The target is a DUF1844 domain-containing protein from an Acidobacteriota bacterium: MDTQDQNGISFASFVLSLATTTAVHFGDIPDPNTGKRGEPDLAAAGHIIELIAMLQEKTRGNLSSPEEKLLDDLLYELRLRFVQAQQGDRRIVEP

The starting binder is a nanobody, numbered sequentially along its chain: EVQLVESGGGVVQPGGSLRLSCVASRIGRPVLIMAWYRQTPGNQRDWLATIIGDEATHYADSVKGRFTVSRDNAKNTVYLQMNSLRPEDTALYYCRDLVNQYWGQGTLVTVSS

Predicted complex (target, then binder):
Amino acid sequence: MDTQDQNGISFASFVLSLATTTAVHFGDIPDPNTGKRGEPDLAAAGHIIELIAMLQEKTRGNLSSPEEKLLDDLLYELRLRFVQAQQGDRRIVEP
Amino acid sequence: EVQLVESGGGVVQPGGSLRLSCVASRIGRPVLIMAWYRQTPGNQRDWLATIIGDEATHYADSVKGRFTVSRDNAKNTVYLQMNSLRPEDTALYYCRDLVNQYWGQGTLVTVSS
């Protein structure tokens, strides 16, 4: 069962890769594969957040406690970022 | 609201090491998506590294292999371990909460003989 983790893919690493892609679509980080930062694409970011939410539902009852917490915390943070992206950029501290 | 406080900057010789800290405080939930940037005078802030959760780390090519980002959730702290420092690493270093788009105030790193 657990040989999937030893082959470099775990549930956590998969979910974190989706979160990374979402951050790329927000324009927050460069795409790890190209090294380039693109324009924000909120429709794409929203779609991946929906995919993560679907994973949470489909895996309910089958996750370890750390996996459940990771999904819950990531969805909360990504949804918050999505709402803030719709409202525009707000910077509180500028050097 | 999130408050970010960077520390650990200073003067170091070429080839030296520094560890920067970014303490994040937020009521309710952890800050899971954090990034480090640096800025030299007259230039835009350059992305250096991102950490998502405990294990998803990504690095700019210019620092890969020399810098390591990590996290201590018990202290709500993200670290940037900088090794093999060079004069061109001299900059103001910032952490950023990518979710709320907040910046810290910055900590100065000077790499000089």

All structures and outcomes here are computed by a structural model, so they are plausible predictions that no measurement has confirmed.

## Round 1: Thr50 to His

The binder's Thr50, in CDR2, rests against Ile29 in a target loop. The Thr50 to His variant is predicted to lose affinity. The model cannot place it reliably, though a bulky polar ring is plausibly a poor neighbor for isoleucine. The starting sequence remains the working design.

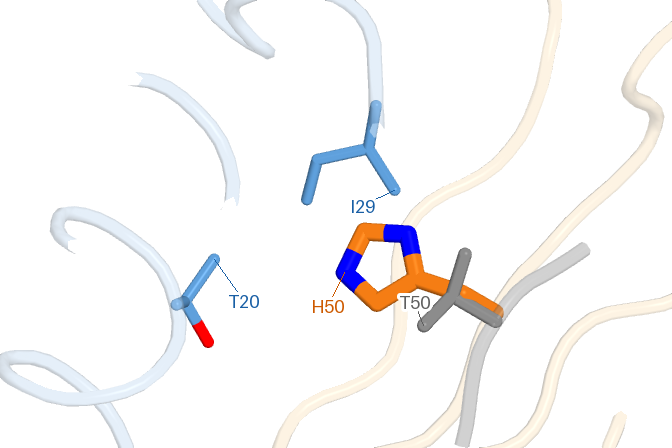
Thr50 to His near target Thr20 and Ile29, with the old side chain gray, the new one orange and target residues blue. Here and below, any dashes link polar atoms that lie close in one sampled model; the discussion ignores those that don't recur across predictions.

## Round 2: Arg29 to Met and Val31 to Asn

In CDR1, Arg29 forms salt bridges with target Asp72 and Asp73 and lies against Tyr76, while Val31 only grazes target Glu77. With both changes, the nanobody is predicted to bind far more loosely than the working design. No dependable pose emerges. Removing a positive charge beside an acidic helix may be costly, but the two effects cannot be separated. Neither change is kept.

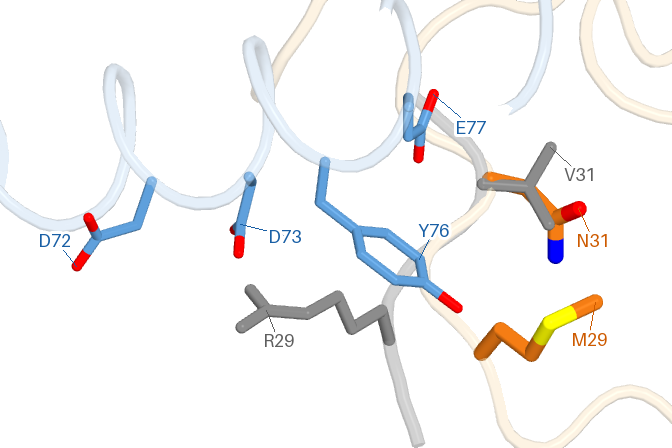
Arg29 to Met and Val31 to Asn, with target Asp72, Asp73, Tyr76 and Glu77.

## Round 3: Tyr102 to Ser

Tyr102, in CDR3, has no lasting contact with the target. According to the prediction, Tyr102 to Ser makes the binder no better or worse at holding on. Serine makes no stable contact either, so the position probably contributes little. Tyr102 stays.

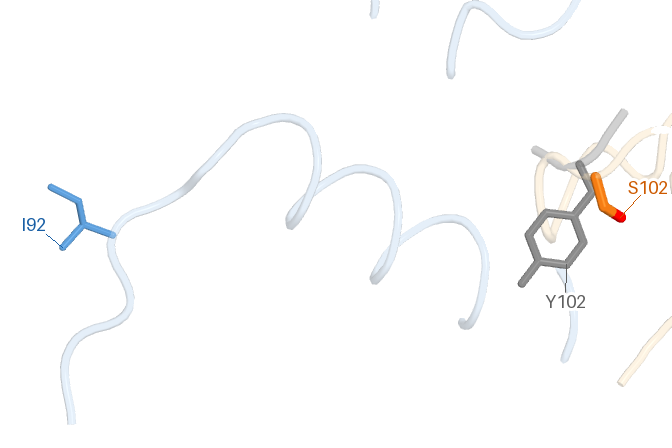
Tyr102 to Ser, with target Ile92.

## Round 4: His58 to Leu

His58, in CDR2, both packs against target Thr20 and hydrogen-bonds to it. The binder carrying His58 to Leu underperforms the working design in predicted binding. Its placement is uncertain, but leucine's side chain cannot form a hydrogen bond, which may explain the loss. His58 stays.

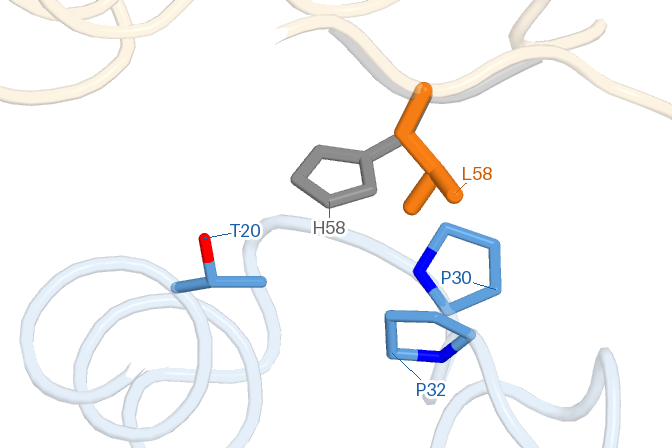
His58 to Leu, laid onto the earlier design's pose, with target Thr20, Pro30 and Pro32.

## Round 5: Arg26 to Phe

Arg26, in CDR1, forms a salt bridge with target Glu77. Set against the working design, Arg26 to Phe falls short in computed binding. The model settles on no clear arrangement. Phenylalanine offers no charge to pair with the glutamate, a likely cost, and the change is dropped.

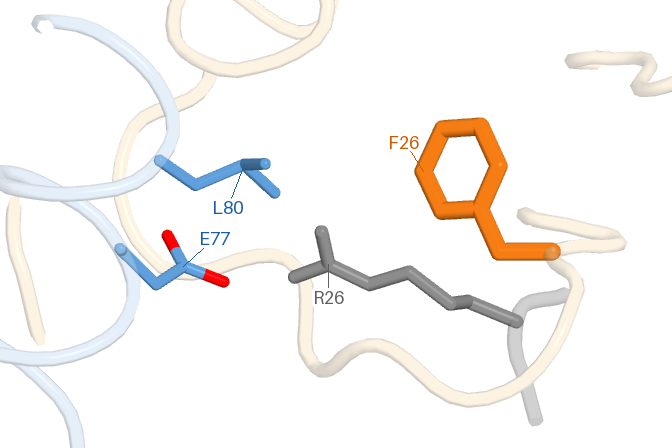
Arg26 to Phe, laid onto the earlier design's pose, with target Glu77 and Leu80.

## Round 6: Ile52 to Met

Ile52, in CDR2, sits against Leu16, Ala19 and Thr20 on a target helix. Following Ile52 to Met, the complex shows greatly impaired binding in the model. There is no trustworthy pose to inspect. Both residues are hydrophobic, so shape may matter: compact, branched isoleucine could fit where a longer, flexible chain does not. Ile52 stays.

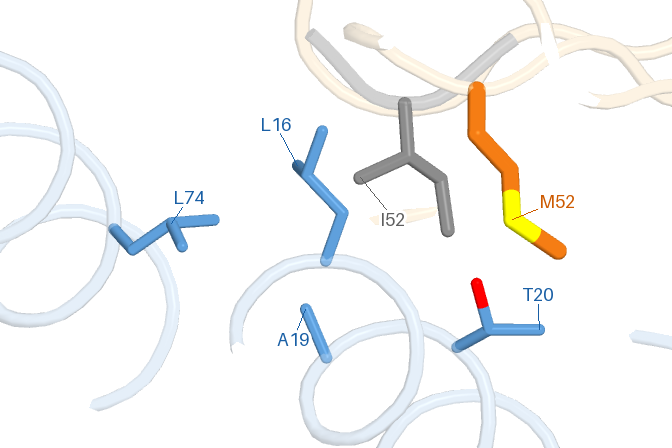
Ile52 to Met, with target Leu16, Ala19, Thr20 and Leu74.

## Round 7: Leu32 to Phe

Leu32, in CDR1, nestles against target Asp73, Leu74 and Glu77, and a backbone hydrogen bond links it to Glu77. The Leu32 to Phe variant is predicted to lose affinity.

The ring keeps those neighbors and reaches target Leu70, but the hydrogen bond disappears. The binder's Arg29 trades its salt bridge with target Asp72 for one with Glu77, and its Pro30 leaves target Asp73. The extra bulk probably displaces the loop. Leu32 stays.

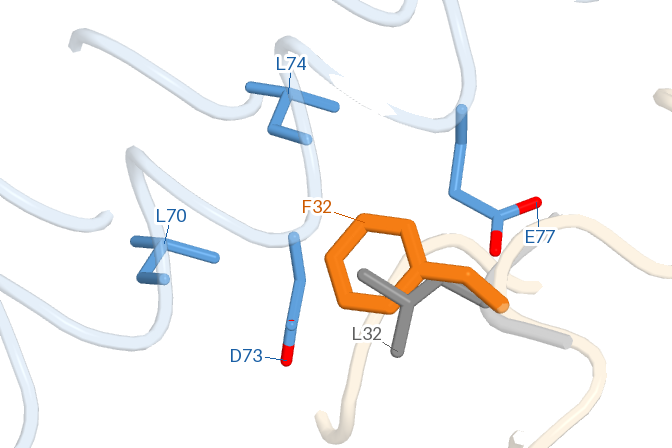
Leu32 to Phe, with target Leu70, Asp73, Leu74 and Glu77.

## Round 8: Ile33 to Phe

Ile33, in CDR1, only brushes target Glu77 and Leu78. With Ile33 to Phe, the nanobody is expected to bind more tightly than the working design.

Phe33 packs against target Ala19, Leu74, Glu77 and Leu78, and the binder's His58 gains contact with target Pro32. The ring likely fills a largely hydrophobic space between helices that isoleucine leaves open. Phe33 joins the working design.

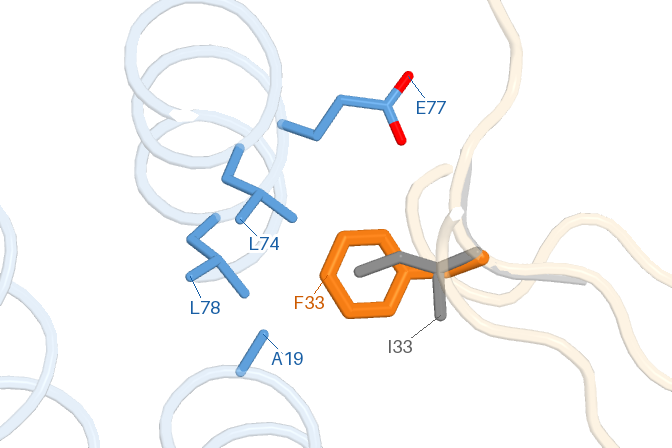
Ile33 to Phe, with target Ala19, Leu74, Glu77 and Leu78.

## Round 9: Asn100 to Arg

In the working design, Asn100 of CDR3 lightly touches target Leu80 and Gln84. The prediction is that Asn100 to Arg makes the binder better at holding the target.

Arg100 forms a salt bridge with target Glu77 and lies along Leu80, while the binder's Arg26 gives up its own bridge to Glu77. The gain may come from one long side chain supplying both charge pairing and nonpolar packing. Arg100 is carried forward.

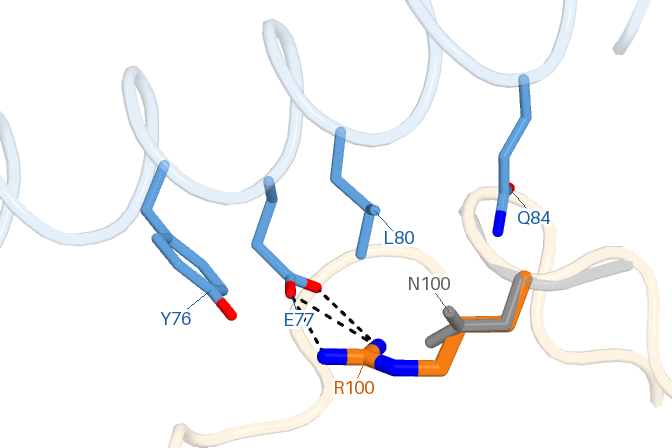
Asn100 to Arg, with target Tyr76, Glu77, Leu80 and Gln84.

## Round 10: Glu55 to Leu

Glu55, in CDR2, leans on target Leu16. The binder carrying Glu55 to Leu roughly matches the working design in predicted binding. Leucine keeps that contact, and the binder's Trp103 picks up target Glu94. A more hydrophobic partner for Leu16 apparently adds little here, and Glu55 stays.

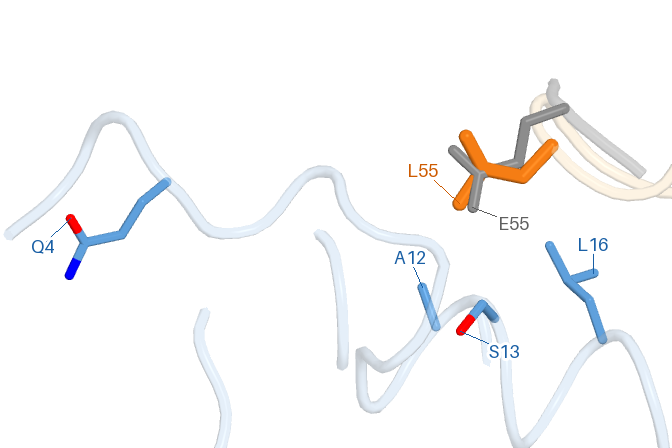
Glu55 to Leu, with target Gln4, Ala12, Ser13 and Leu16.

## Round 11: Glu55 to Asp

This change shortens the same side chain against target Leu16 while keeping its charge. In computed binding, Glu55 to Asp stands about level with the working design. Aspartate scarcely reaches Leu16. Since glutamate, leucine and aspartate fare alike, this contact seems dispensable. Glu55 is retained.

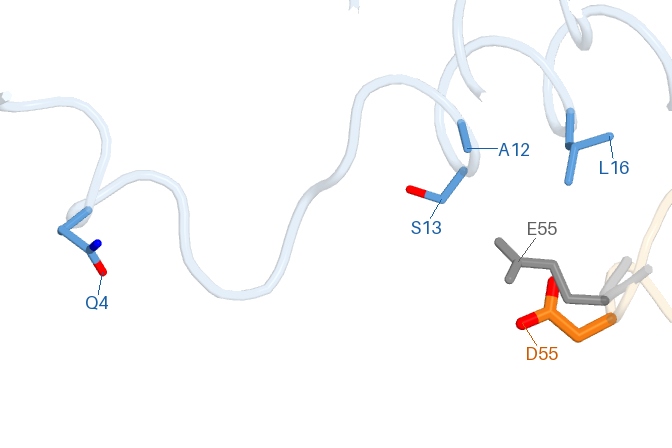
Glu55 to Asp, with target Gln4, Ala12, Ser13 and Leu16.

## Round 12: Leu98 to Gly

Leu98, in CDR3, is linked to target Arg81 by a backbone hydrogen bond. After Leu98 to Gly, the complex shows severely impaired binding in the model.

Gly98 only skims target Asp28 and Arg81. The binder's framework residue Tyr37 also loses its hydrogen bond to the backbone of target Asp28, bonding to target Arg37 instead. Glycine removes bulk and adds flexibility, which could unsettle even backbone contacts. Leu98 stays.

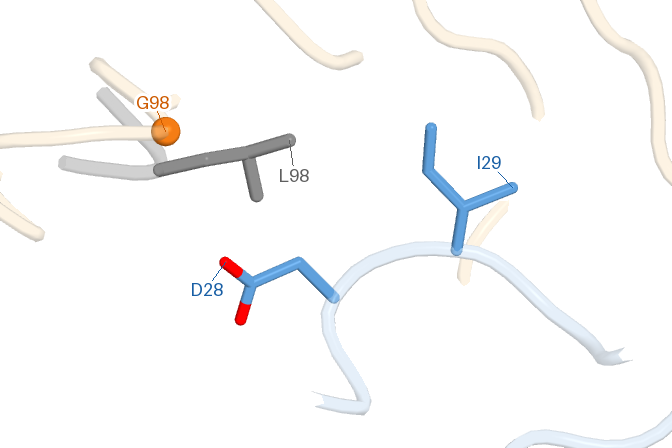
Leu98 to Gly, with target Asp28 and Ile29.

## Round 13: Val31 to Ser and Thr50 to Val

The binder's Val31 grazes target Glu77, and its Thr50 rests on target Ile29. The variant with both changes is predicted to gain affinity.

Ser31 and Val50 keep the same neighbors. The binder's Phe33 gains target Ala23 and leaves Glu77, its Arg29 leaves target Tyr76, and its Ile52 leaves target Ala19. Valine resembles threonine with a methyl in place of the hydroxyl, which should suit Ile29, but this round cannot credit either change alone. Both enter the working design.

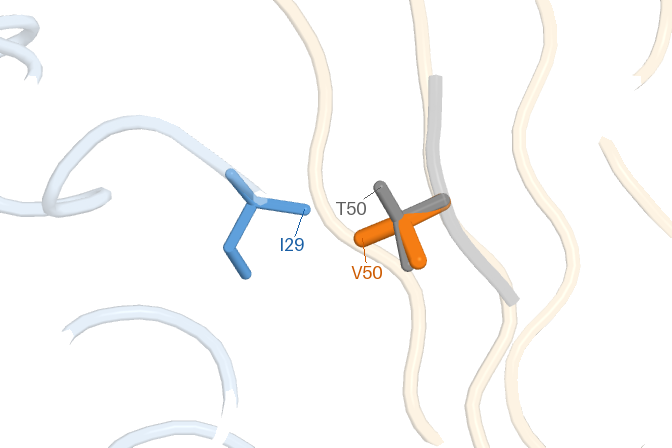
Thr50 to Val, with target Ile29.

## Round 14: Leu98 to Gly

In the updated working design, the binder's Leu98 packs against target Asp28. With Leu98 to Gly, the nanobody is predicted to be a much looser binder.

Glycine again makes only glancing contact with target Asp28 and Arg81. The pose shifts, and the binder's Val99 loses target Leu80. Similar results in two backgrounds suggest that leucine helps hold CDR3 in place, and it stays.

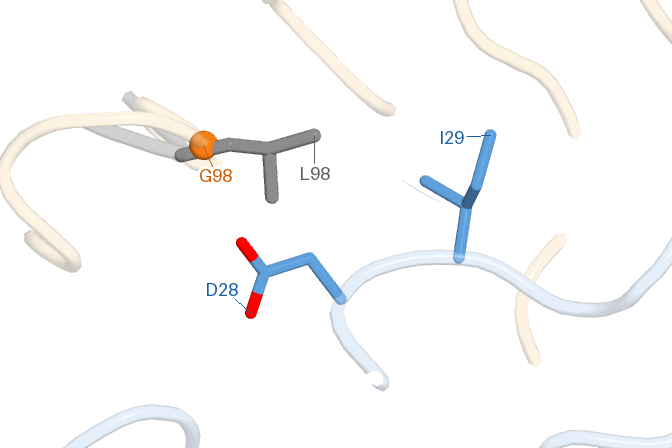
Leu98 to Gly in the updated design, with target Asp28 and Ile29.

## Round 15: Leu32 to Val

The binder's Leu32 still contacts target Asp73, Leu74 and Glu77, with its backbone hydrogen bond to Glu77. According to the model, Leu32 to Val makes the binder far worse at holding the target.

Valine keeps all these contacts, so they do not explain the drop. Since the larger phenylalanine also fares poorly, the site may need leucine's particular size and shape. Leu32 stays.

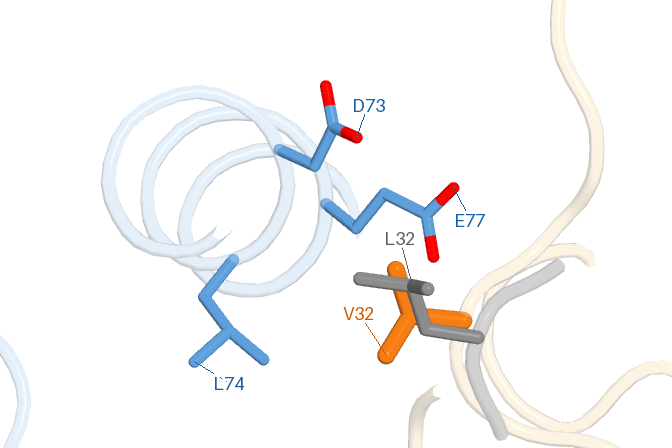
Leu32 to Val, with target Asp73, Leu74 and Glu77.

## Round 16: Ser31 to Ile

The binder's Ser31 hardly touches target Glu77. Carrying Ser31 to Ile, the nanobody about equals the working design in expected binding.

Isoleucine is just as peripheral, although the binder's Arg29, Pro30 and Val99 regain target Tyr76, Asp73 and Arg81, respectively. This tolerance hints, without proving, that Val50 matters more than Ser31 in round 13. Ser31 stays.

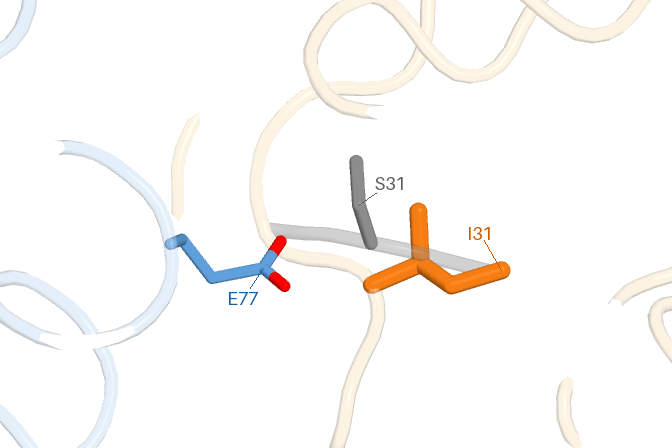
Ser31 to Ile, with target Glu77.

## Round 17: Ser31 to Tyr and Ile52 to Tyr

The binder's Ser31 brushes target Glu77, and its Ile52 now packs against target Thr20. Together, the two changes fall far below the working design in predicted binding.

Tyr31 remains marginal, while Tyr52 contacts target Thr20 and Ala23. The binder's Phe33 loses target Ala23, its Leu98 loses target Asp28, and its Leu32 loses the backbone hydrogen bond. Crowding at position 52 would agree with the methionine result, but Tyr31 may contribute too. Neither is kept.

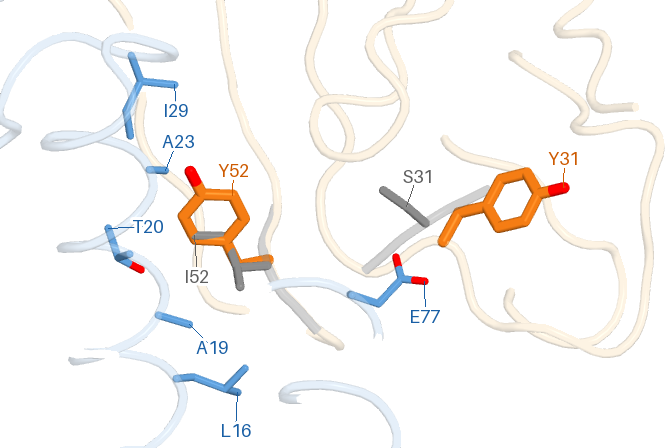
Ser31 to Tyr and Ile52 to Tyr, with target Leu16, Ala19, Thr20, Ala23, Ile29 and Glu77.

## Round 18: Val50 to Met

The binder's Val50 sits against target Ile29. Following Val50 to Met, the complex shows weaker modelled binding.

Methionine extends to target Thr20 and Ala23 as well, but the binder's Phe33 loses target Ala23 and its His58 loses target Pro32. The binder's Arg96 also comes near the like-charged target Arg37. Taken with histidine in round 1, this suggests that larger residues crowd the site. Val50 stays.

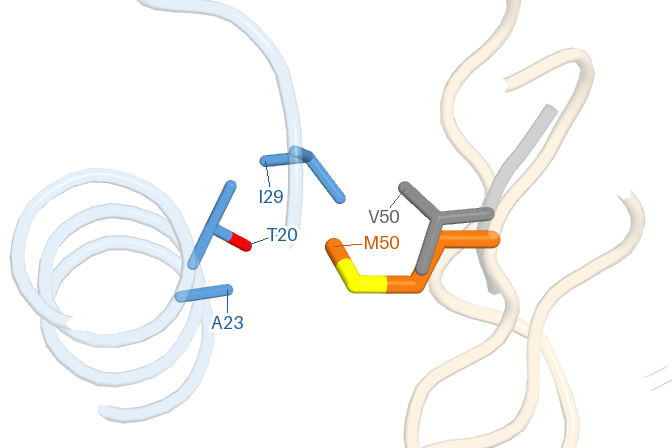
Val50 to Met, with target Thr20, Ala23 and Ile29.

## Round 19: Gly53 to Lys

Gly53, in CDR2, just skims target Leu16. The Gly53 to Lys variant is predicted to lose affinity.

Lysine reaches target Leu70, and the binder's Ile52 and Glu55 gain contact with target Leu16. These additions do not explain the loss. The loop may need glycine's backbone freedom, or a charge may sit poorly beside leucine. Gly53 stays.

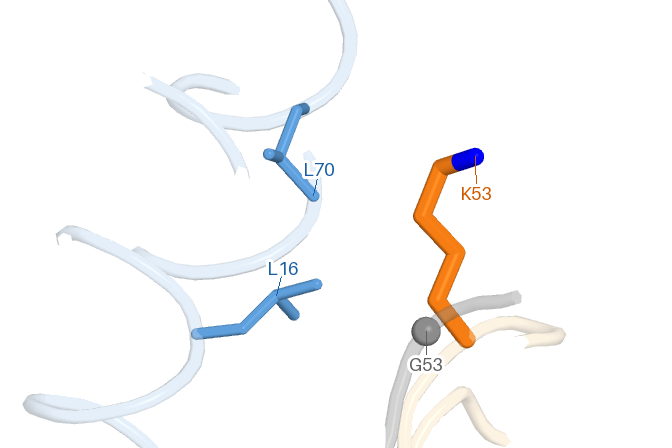
Gly53 to Lys, with target Leu16 and Leu70.

## The final design and what the target favors

The best design carries Val31 to Ser, Ile33 to Phe, Thr50 to Val and Asn100 to Arg. It is predicted to bind far better than the start, with a confidently modelled interface.

Its sequence is: EVQLVESGGGVVQPGGSLRLSCVASRIGRPSLFMAWYRQTPGNQRDWLAVIIGDEATHYADSVKGRFTVSRDNAKNTVYLQMNSLRPEDTALYYCRDLVRQYWGQGTLVTVSS

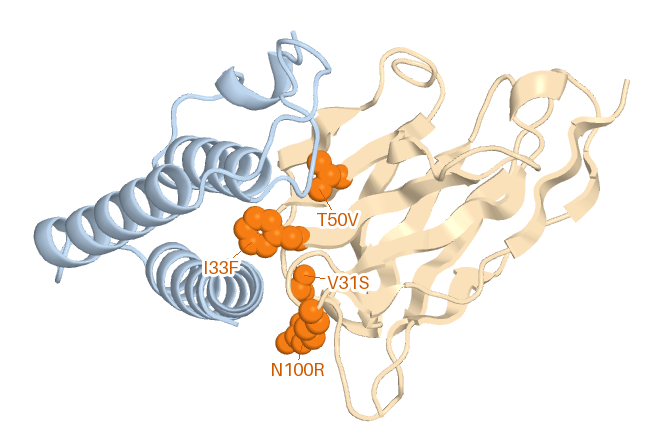
The whole final complex, with the target pale blue, the binder pale orange and side chains that differ from the start as orange spheres.

The predictions favor closely fitted hydrophobic side chains at the center. In CDR1, that means leucine at 32, with its backbone hydrogen bond to target Glu77, and an aromatic ring at 33 against target Ala19, Ala23, Leu74 and Leu78. In CDR2, it means compact, branched residues: Val50 on target Ile29 and Ile52 on target Thr20. Beside them, His58 supplies a hydrogen bond to Thr20, and Ala56 meets target Leu16.

The target loop from Asp28 to Pro30 is held by the binder's Tyr37, Trp47 and Leu98, while the binder's Val99 rests on target Glu77 and Leu80. Arginine near this acidic helix appears helpful at binder positions 26 and 100, and possibly 29, although none of their salt bridges is a firm feature of the final model.

Binder positions 55 and 102 tolerate the changes tried, and 31 accepts serine or isoleucine. The predictions argue against resizing Leu32, enlarging 50 or 52, removing the hydrogen bond at 58, and placing lysine at 53 or glycine at 98. Above all, they disfavor bulk that gains new contacts by displacing those already in place.